Scientist: The target is the PB1 domain of auxin response factor 10 from Oryza sativa subsp. japonica.

Target sequence: PGQCKVFVESETVGRSLDLSALSSFEELYACLSDMFSIGSDELRSHLVYRSPAGEVKHAGDEPFCAFVKSARKLRILTDAG

Starting minibinder: GLSPDEISVAKQAYNEVVYYYNKYKEQGLSKKEIEKKIYDMIVNNEKLYVPAEGMPKEKFKELAALYSQVLKEILKKLLQ

Here is the predicted structure of the unmutated complex.
């Protein structure tokens, strides 16, 4: 019901996040920026998830309500590594 | 030596605490204020931790405990 797991790259400990408490991708980016110390601009281009069909998709390419229904695990990719 | 997973968790914890310490220091918070804010953040985040996919529950318990322990240790050192 909106619950999602968020990991930075392949780190071993992630965080749970309630997507249903958010109403937009902008709110999502702000939440993750505070949670993981990553800039909102970096998050816009580096947030991915695996669809139910198994495809890796970029968050933000679809309406937020559709994203909330399908996203269970988010991965934040970083170039700083 | 530490295992690769233990190293990863310790590095994750170090980066997190240093970030918040520097952020609050730049905002002008006192050491007592920084200690309270970061410690409260650590405690609140403990209930949000989730394992990487496929991790055995016992290993997750060990790594989550290590993660929390390292966060607290680094905070104490930064406030000295």
């Amino acid at each position: 019901p909106g619950q999602c797991k968020v990991f930075v790259e392949s780190e071993t400990v992630g965080r749970s996040l309630d997507l249903s408490a958010l109403s937009s991708f902008e709110e999502l980016y702000a939440c993750l920026s505070d949670m993981f110390s990553i800039g909102s601009d970096e998050l816009r281009s580096h947030l991915v998830y695996r669809s139910p069909a198994g495809e890796v998709k970029h968050a933000g390419d679809e309406p937020f309500c559709a994203f909330v229904k399908s996203a269970r695990k988010l991965r934040i990719l970083t170039d700083a590594g | 030596g530490l295992s690769p997973d233990e190293i990863s968790v310790a590095k994750q914890a170090y980066n997190e605490v240093v970030y918040y310490y520097n952020k609050y220091k730049e905002q002008g918070l006192s050491k007592k204020e920084i200690e309270k804010k970061i410690y409260d953040m650590i405690v609140n985040n403990e209930k949000l931790y989730v394992p990487a996919e496929g991790m055995p529950k016992e290993k997750f318990k060990e790594l989550a405990a290590l993660y929390s322990q390292v966060l607290k240790e680094i905070l104490k050192k930064l406030l000295q």

All structures here are computed, not measured, as is every verdict on whether a mutation strengthens, weakens or maintains binding.

What does A52Y+Y67K do to the binder in the first round?

Colleague: The calculation has no real preference, so the starting design stays. The mutations put an aromatic ring in a loop and trade one on helix 3 for a positive charge. Neither design is placed reliably on the target, leaving no contacts to compare.

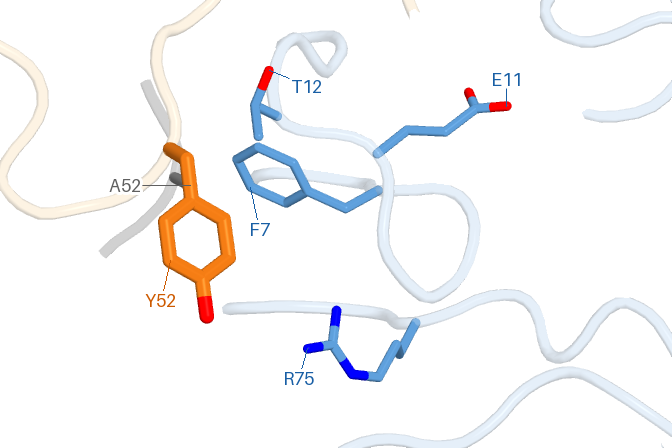
A52Y near target F7, E11, T12 and R75, with the old side chain gray, the new one orange and target residues blue. Here and below, any dashes link polar atoms that lie close in one sampled model; the discussion ignores those that don't recur across predictions.

Scientist: What about L48D, on helix 2?

Colleague: It is probably disfavored, and is set aside. A hydrophobic side chain becomes a short acid, but the binding geometry is too uncertain to supply a reason.

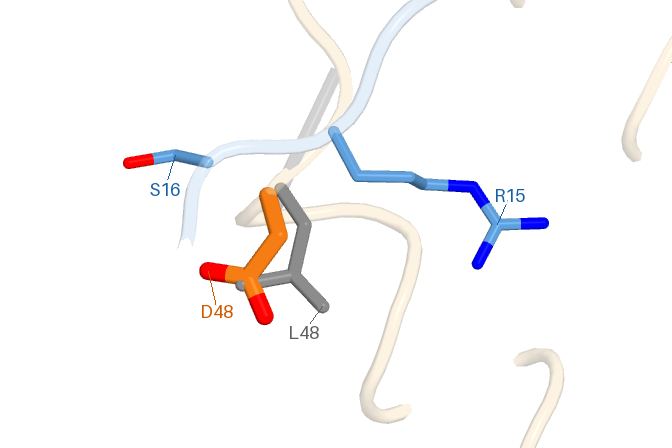
L48D beside target R15 and S16.

Scientist: And Q12K, on helix 1?

Colleague: The calculation probably disfavors this too. Lysine replaces a neutral amide with a flexible positive side chain, and the binder still has no dependable placement.

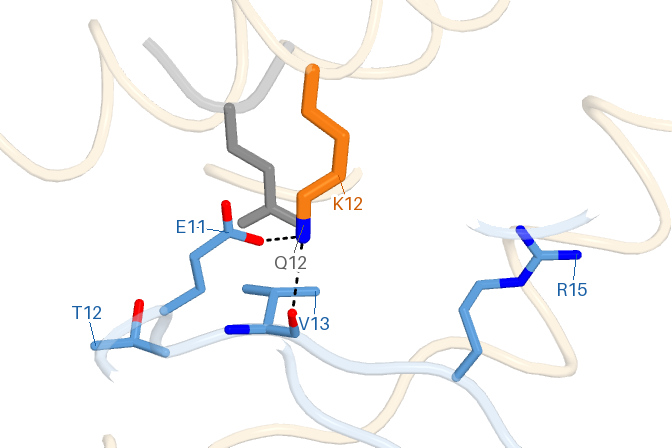
Q12K with target E11, T12, V13 and R15.

Scientist: How does Q12T+P51M fare?

Colleague: It is likely disfavored. Threonine shortens the helix 1 side chain, and methionine removes proline's backbone constraint in the binder's strand. Their contacts remain unresolved.

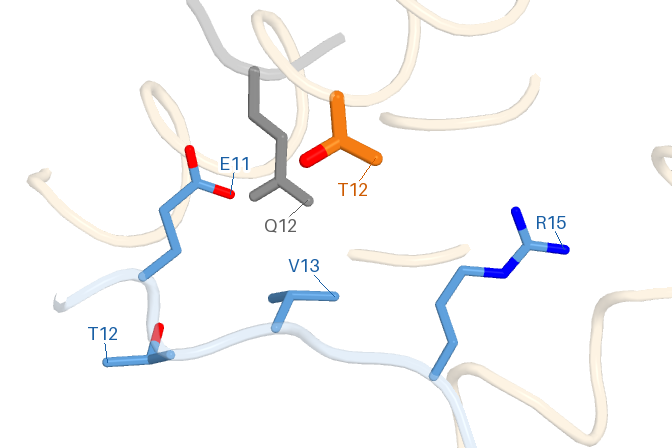
Q12T near target E11, T12, V13 and R15.

Scientist: What comes of N45E+L48Q+Y49D?

Colleague: It is probably disfavored, leaving the start as the best design so far. Helix 2 and the adjoining strand lose two hydrophobic side chains and gain two acids, with no trustworthy complex to explain the result.

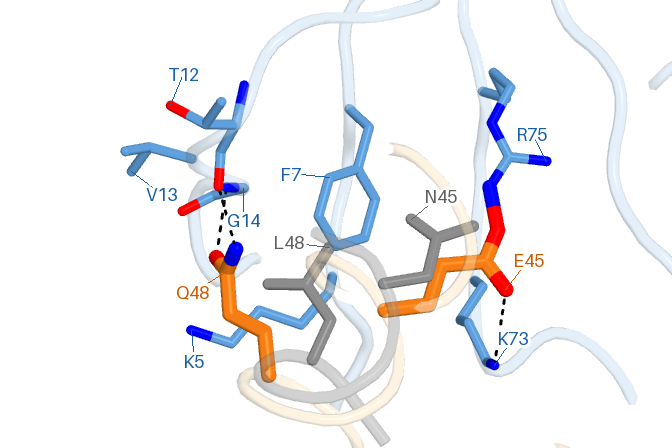
L48Q and N45E, with the old binder overlaid on the new pose, near target K5, F7, T12, V13, G14, K73 and R75.

Scientist: And Y19G, on helix 1?

Colleague: The calculation strongly favors it, making this the best design so far. The binder now has a well-defined placement, in which its G19 just grazes target S37. Since glycine has no side chain to offer, the likely inference is that the bulky tyrosine keeps the helix from settling against the target.

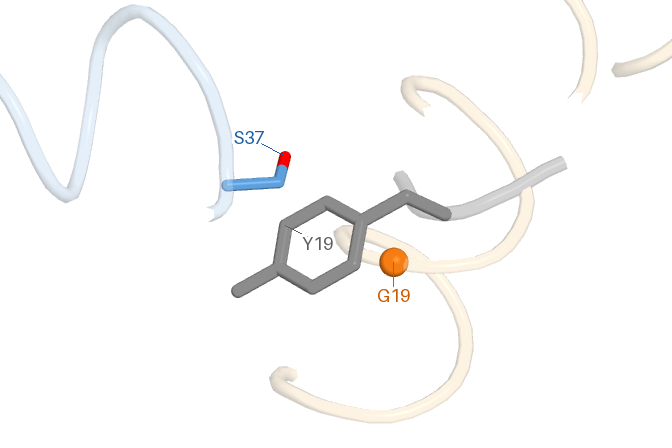
Y19G beside target S37.

Scientist: With G19 carried forward, what does Q12R+M41K+L48D do?

Colleague: It is strongly favored, and all three mutations are kept. Binder Q12 hydrogen-bonds to target E11 and the V13 backbone, whereas arginine lies against target V8 and E11 and forms a salt bridge with the latter. On helix 2, M41 only brushes target D34, while lysine pairs with its charge. Binder D48 retains the backbone hydrogen bond to target S16 but loses leucine's contact with R15. This round alone cannot divide the credit.

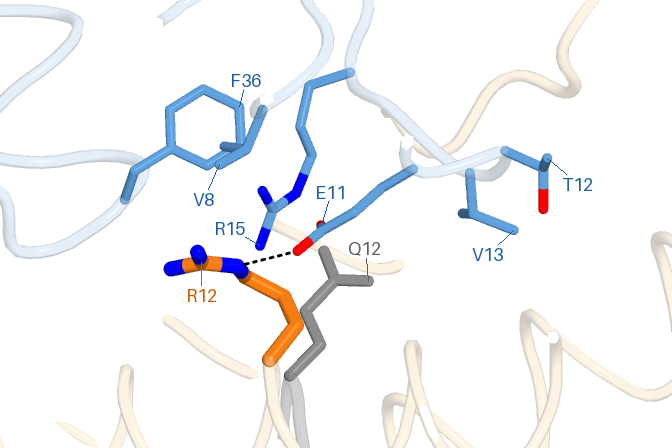
Q12R among target V8, E11, T12, V13, R15 and F36.

Scientist: How about D5E+E16I+L63K?

Colleague: That set is disfavored and dropped. On helix 1, E5 touches target E11 instead of hydrogen-bonding to T12, and I16 contacts target F36 and S37 but cannot keep glutamate's salt bridge with R15. On helix 3, K63 gains a hydrogen bond to target T12 while bringing a charge near hydrophobic V13. The lost salt bridge is one plausible cost.

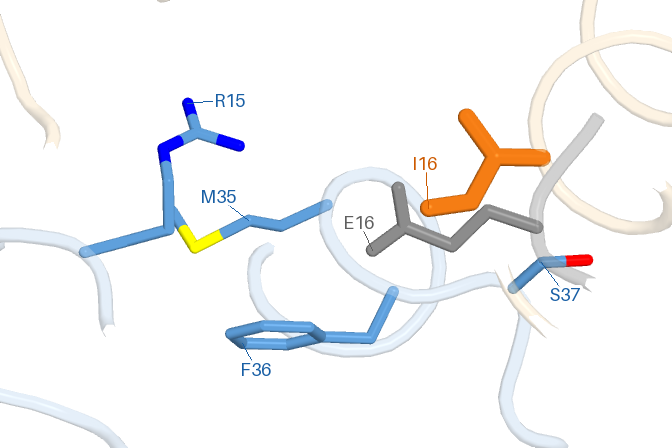
E16I with target R15, M35, F36 and S37.

Scientist: What happens with N45S, on helix 2?

Colleague: The calculation disfavors it, so N45 stays. Asparagine rests against target R15, which the shorter serine scarcely reaches, suggesting that length matters. Other contacts shift too, including loss of the salt bridge between binder R12 and target E11.

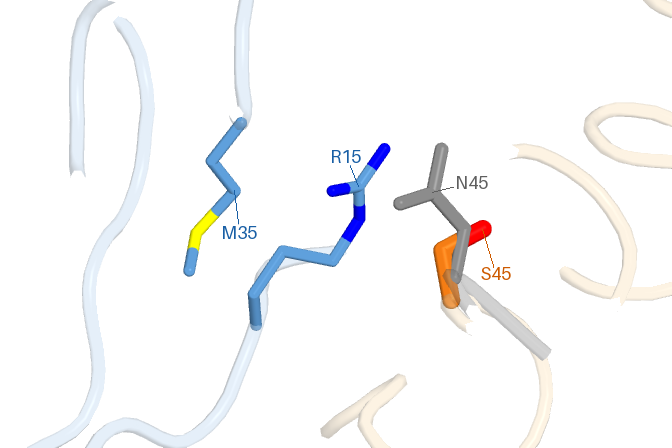
N45S near target R15 and M35.

Scientist: And V9Y+R12L, both on helix 1?

Colleague: They are heavily disfavored and discarded. Binder Y9 keeps valine's contact with target V13 and adds E11. Leucine also touches target E11, but without arginine's salt bridge or its contact with V8. Crowding an acid with uncharged bulk may be costly, though either mutation could be responsible.

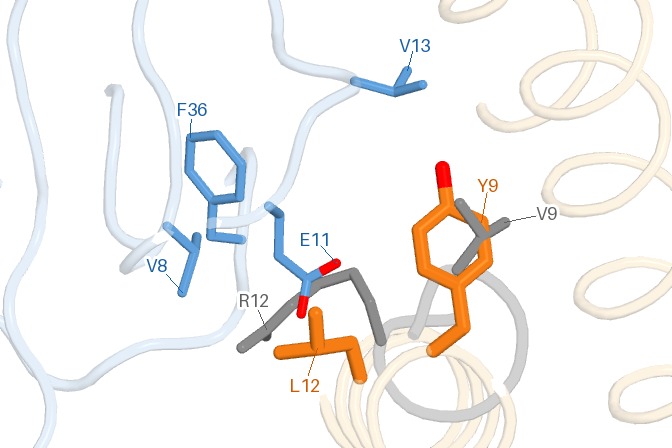
R12L and V9Y beside target V8, E11, V13 and F36.

Scientist: What does Y49F do in the strand?

Colleague: It comes out about even, and Y49 is retained. Both rings lie against target V13 and R15, which suggests that the ring does the work and the hydroxyl adds little.

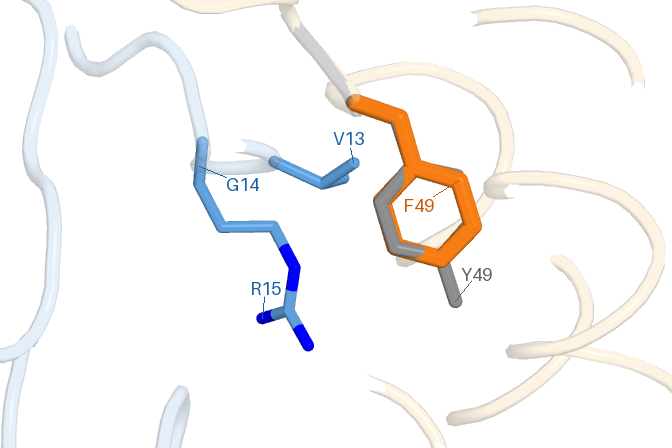
Y49F with target V13, G14 and R15.

Scientist: How does D5E+Y20A+I42Y compare?

Colleague: It is disfavored by a wide margin. Binder E5 preserves the hydrogen bond to target T12. Further along helix 1, alanine loses Y20's hydrogen bond to the target M35 backbone and most of its contact with S37. On helix 2, I42 has no consistent partner, whereas tyrosine reaches target R15 and the D34 and M35 backbones. Those additions apparently fail to compensate, and may themselves disturb binder N45, which loses its contact with target R15.

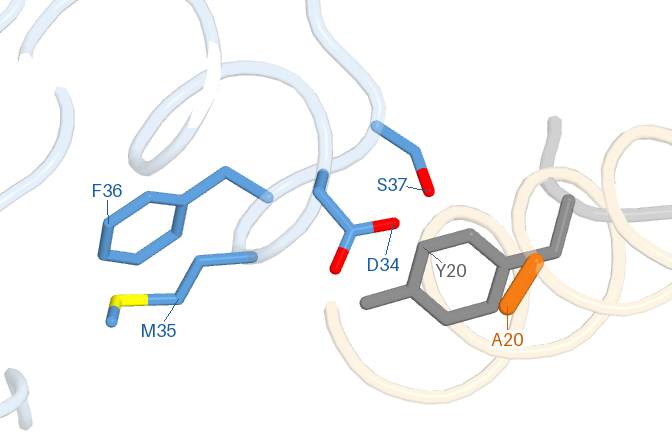
Y20A near target D34, M35, F36 and S37.

Scientist: And Y20K?

Colleague: The calculation is roughly indifferent, so Y20 remains. Lysine keeps the hydrogen bond to the target M35 backbone and adds bonds to the D34 backbone and to S37. A long hydrogen-bond donor seems sufficient here, with or without a ring.

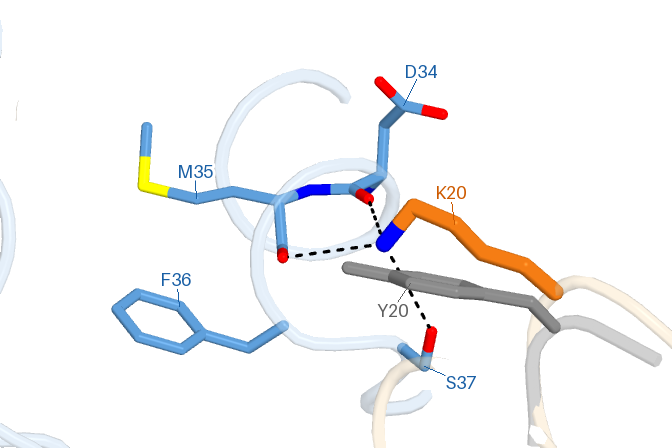
Y20K beside target D34, M35, F36 and S37.

Scientist: What about N45W+A52L?

Colleague: The pair is disfavored and left behind. Binder W45 touches target R15, as asparagine does. In the loop, L52 repeats alanine's contacts with target F7 and T12, including the backbone hydrogen bond to T12. Neither gains a partner, while binder Y49 loses target V13 and R15, so the added bulk may displace neighbors.

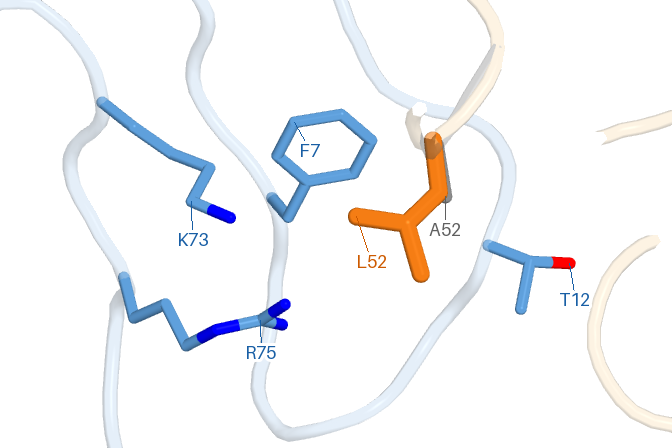
A52L with target F7, T12, K73 and R75.

Scientist: How does V9I+E16Q+Y49W do?

Colleague: The calculation disfavors it, and none is kept. Binder I9 still touches target V13, and W49 still meets target V13 and R15. Neutral Q16 hydrogen-bonds to the target M35 backbone, giving up the R15 salt bridge and the F36 contact. As with E16I, this hints that the acid is useful, but neither round isolates it.

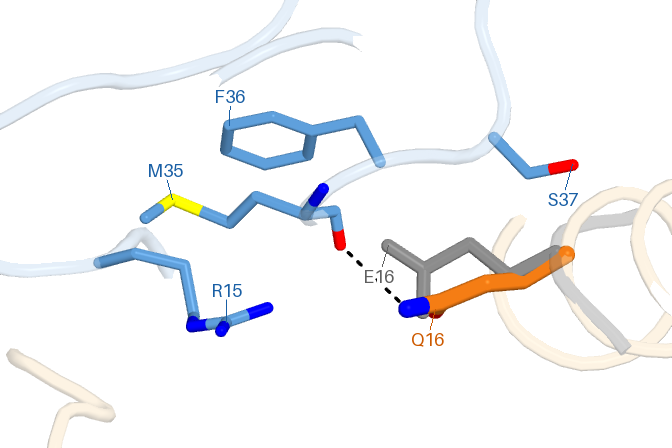
E16Q near target R15, M35, F36 and S37.

Scientist: And K41M+D48L, restoring the starting residues on helix 2?

Colleague: This is favored by the calculation and becomes the best design so far. Methionine gives up the salt bridge with target D34, while leucine regains contact with target R15 and keeps the backbone bond to S16. Covering the hydrocarbon stretch of that arginine may be worth more than the charge pair. The design now differs from the Y19G variant only by Q12R, so the gain between those two belongs to that mutation.

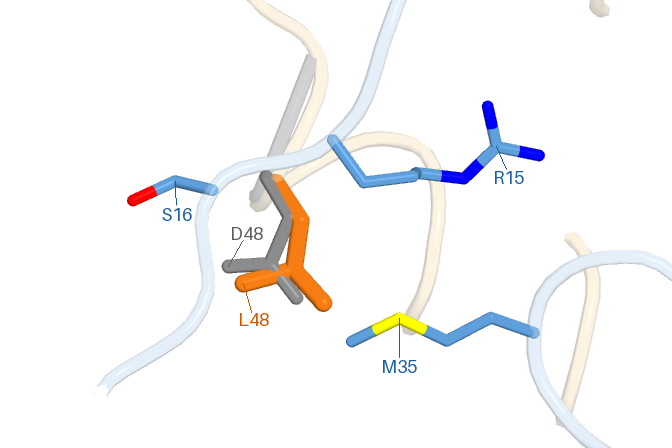
D48L beside target R15, S16 and M35.

Scientist: From there, what does R12E+Y20E+L48D do?

Colleague: It is strongly disfavored, and the binder can no longer be placed reliably. Beforehand, binder R12 lies against target V8 and E11, Y20 bonds to the target D34 and M35 backbones, and L48 covers target R15. Acids near target E11 and D34 plausibly cause repulsion, and a charged glutamate side chain cannot donate hydrogen bonds to backbone carbonyls.

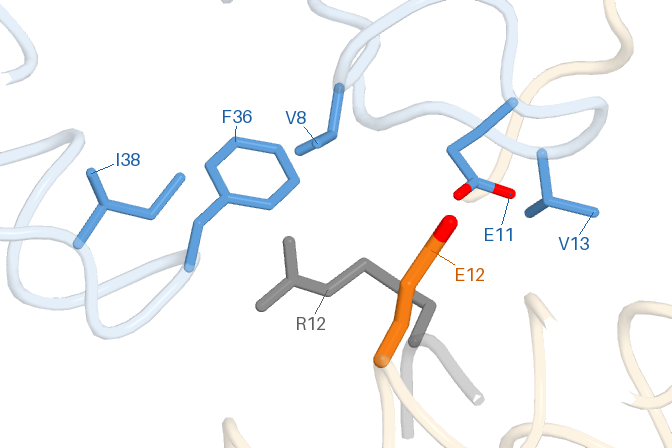
R12E with target V8, E11, V13, F36 and I38.

Scientist: Which design is best overall?

Colleague: The starting binder with Q12R+Y19G, which the calculation favors far above the start.

Its sequence is: GLSPDEISVAKRAYNEVVGYYNKYKEQGLSKKEIEKKIYDMIVNNEKLYVPAEGMPKEKFKELAALYSQVLKEILKKLLQ

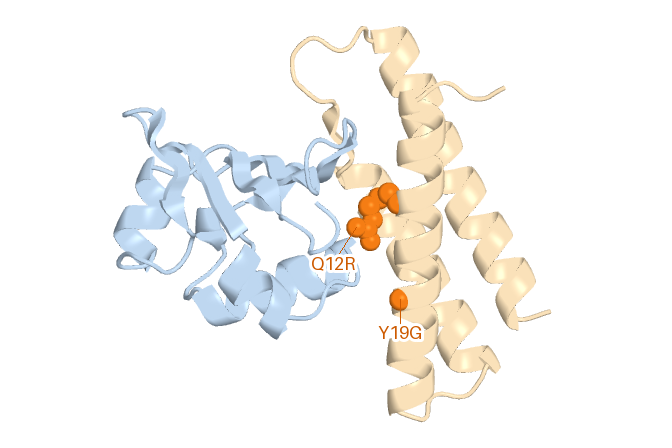
The whole final complex, with the target pale blue, the binder pale orange and the side chains that differ from the start as orange spheres.

Scientist: So what does this target want from a binder?

Colleague: The predictions favor backbone pairing along an exposed strand and its adjoining loop, with binder L48, V50 and A52 bonding to target S16, G14 and T12, respectively. Hydrophobic side chains surround that pairing. Binder Y49, F60, L63 and Y67 gather around target V13, and phenylalanine serves about as well at 49. Target R15 is flanked by binder N45, L48 and Y49 and forms a salt bridge with binder E16.

On helix 1, the predictions favor glycine over tyrosine at 19, and arginine at 12 against target V8 and E11, although its salt bridge is absent from the final model. Binder position 20 suits a long donor, tyrosine or lysine, reaching the target backbone at D34 and M35, while binder K23 pairs with the charge of target D34.

They argue against shortening binder N45 to serine. Less directly, because the mutations come in groups, they discourage acids at binder positions 12, 20 and 48, leucine at 12, alanine at 20, removing the charge at 16, and added bulk at 45 and 52.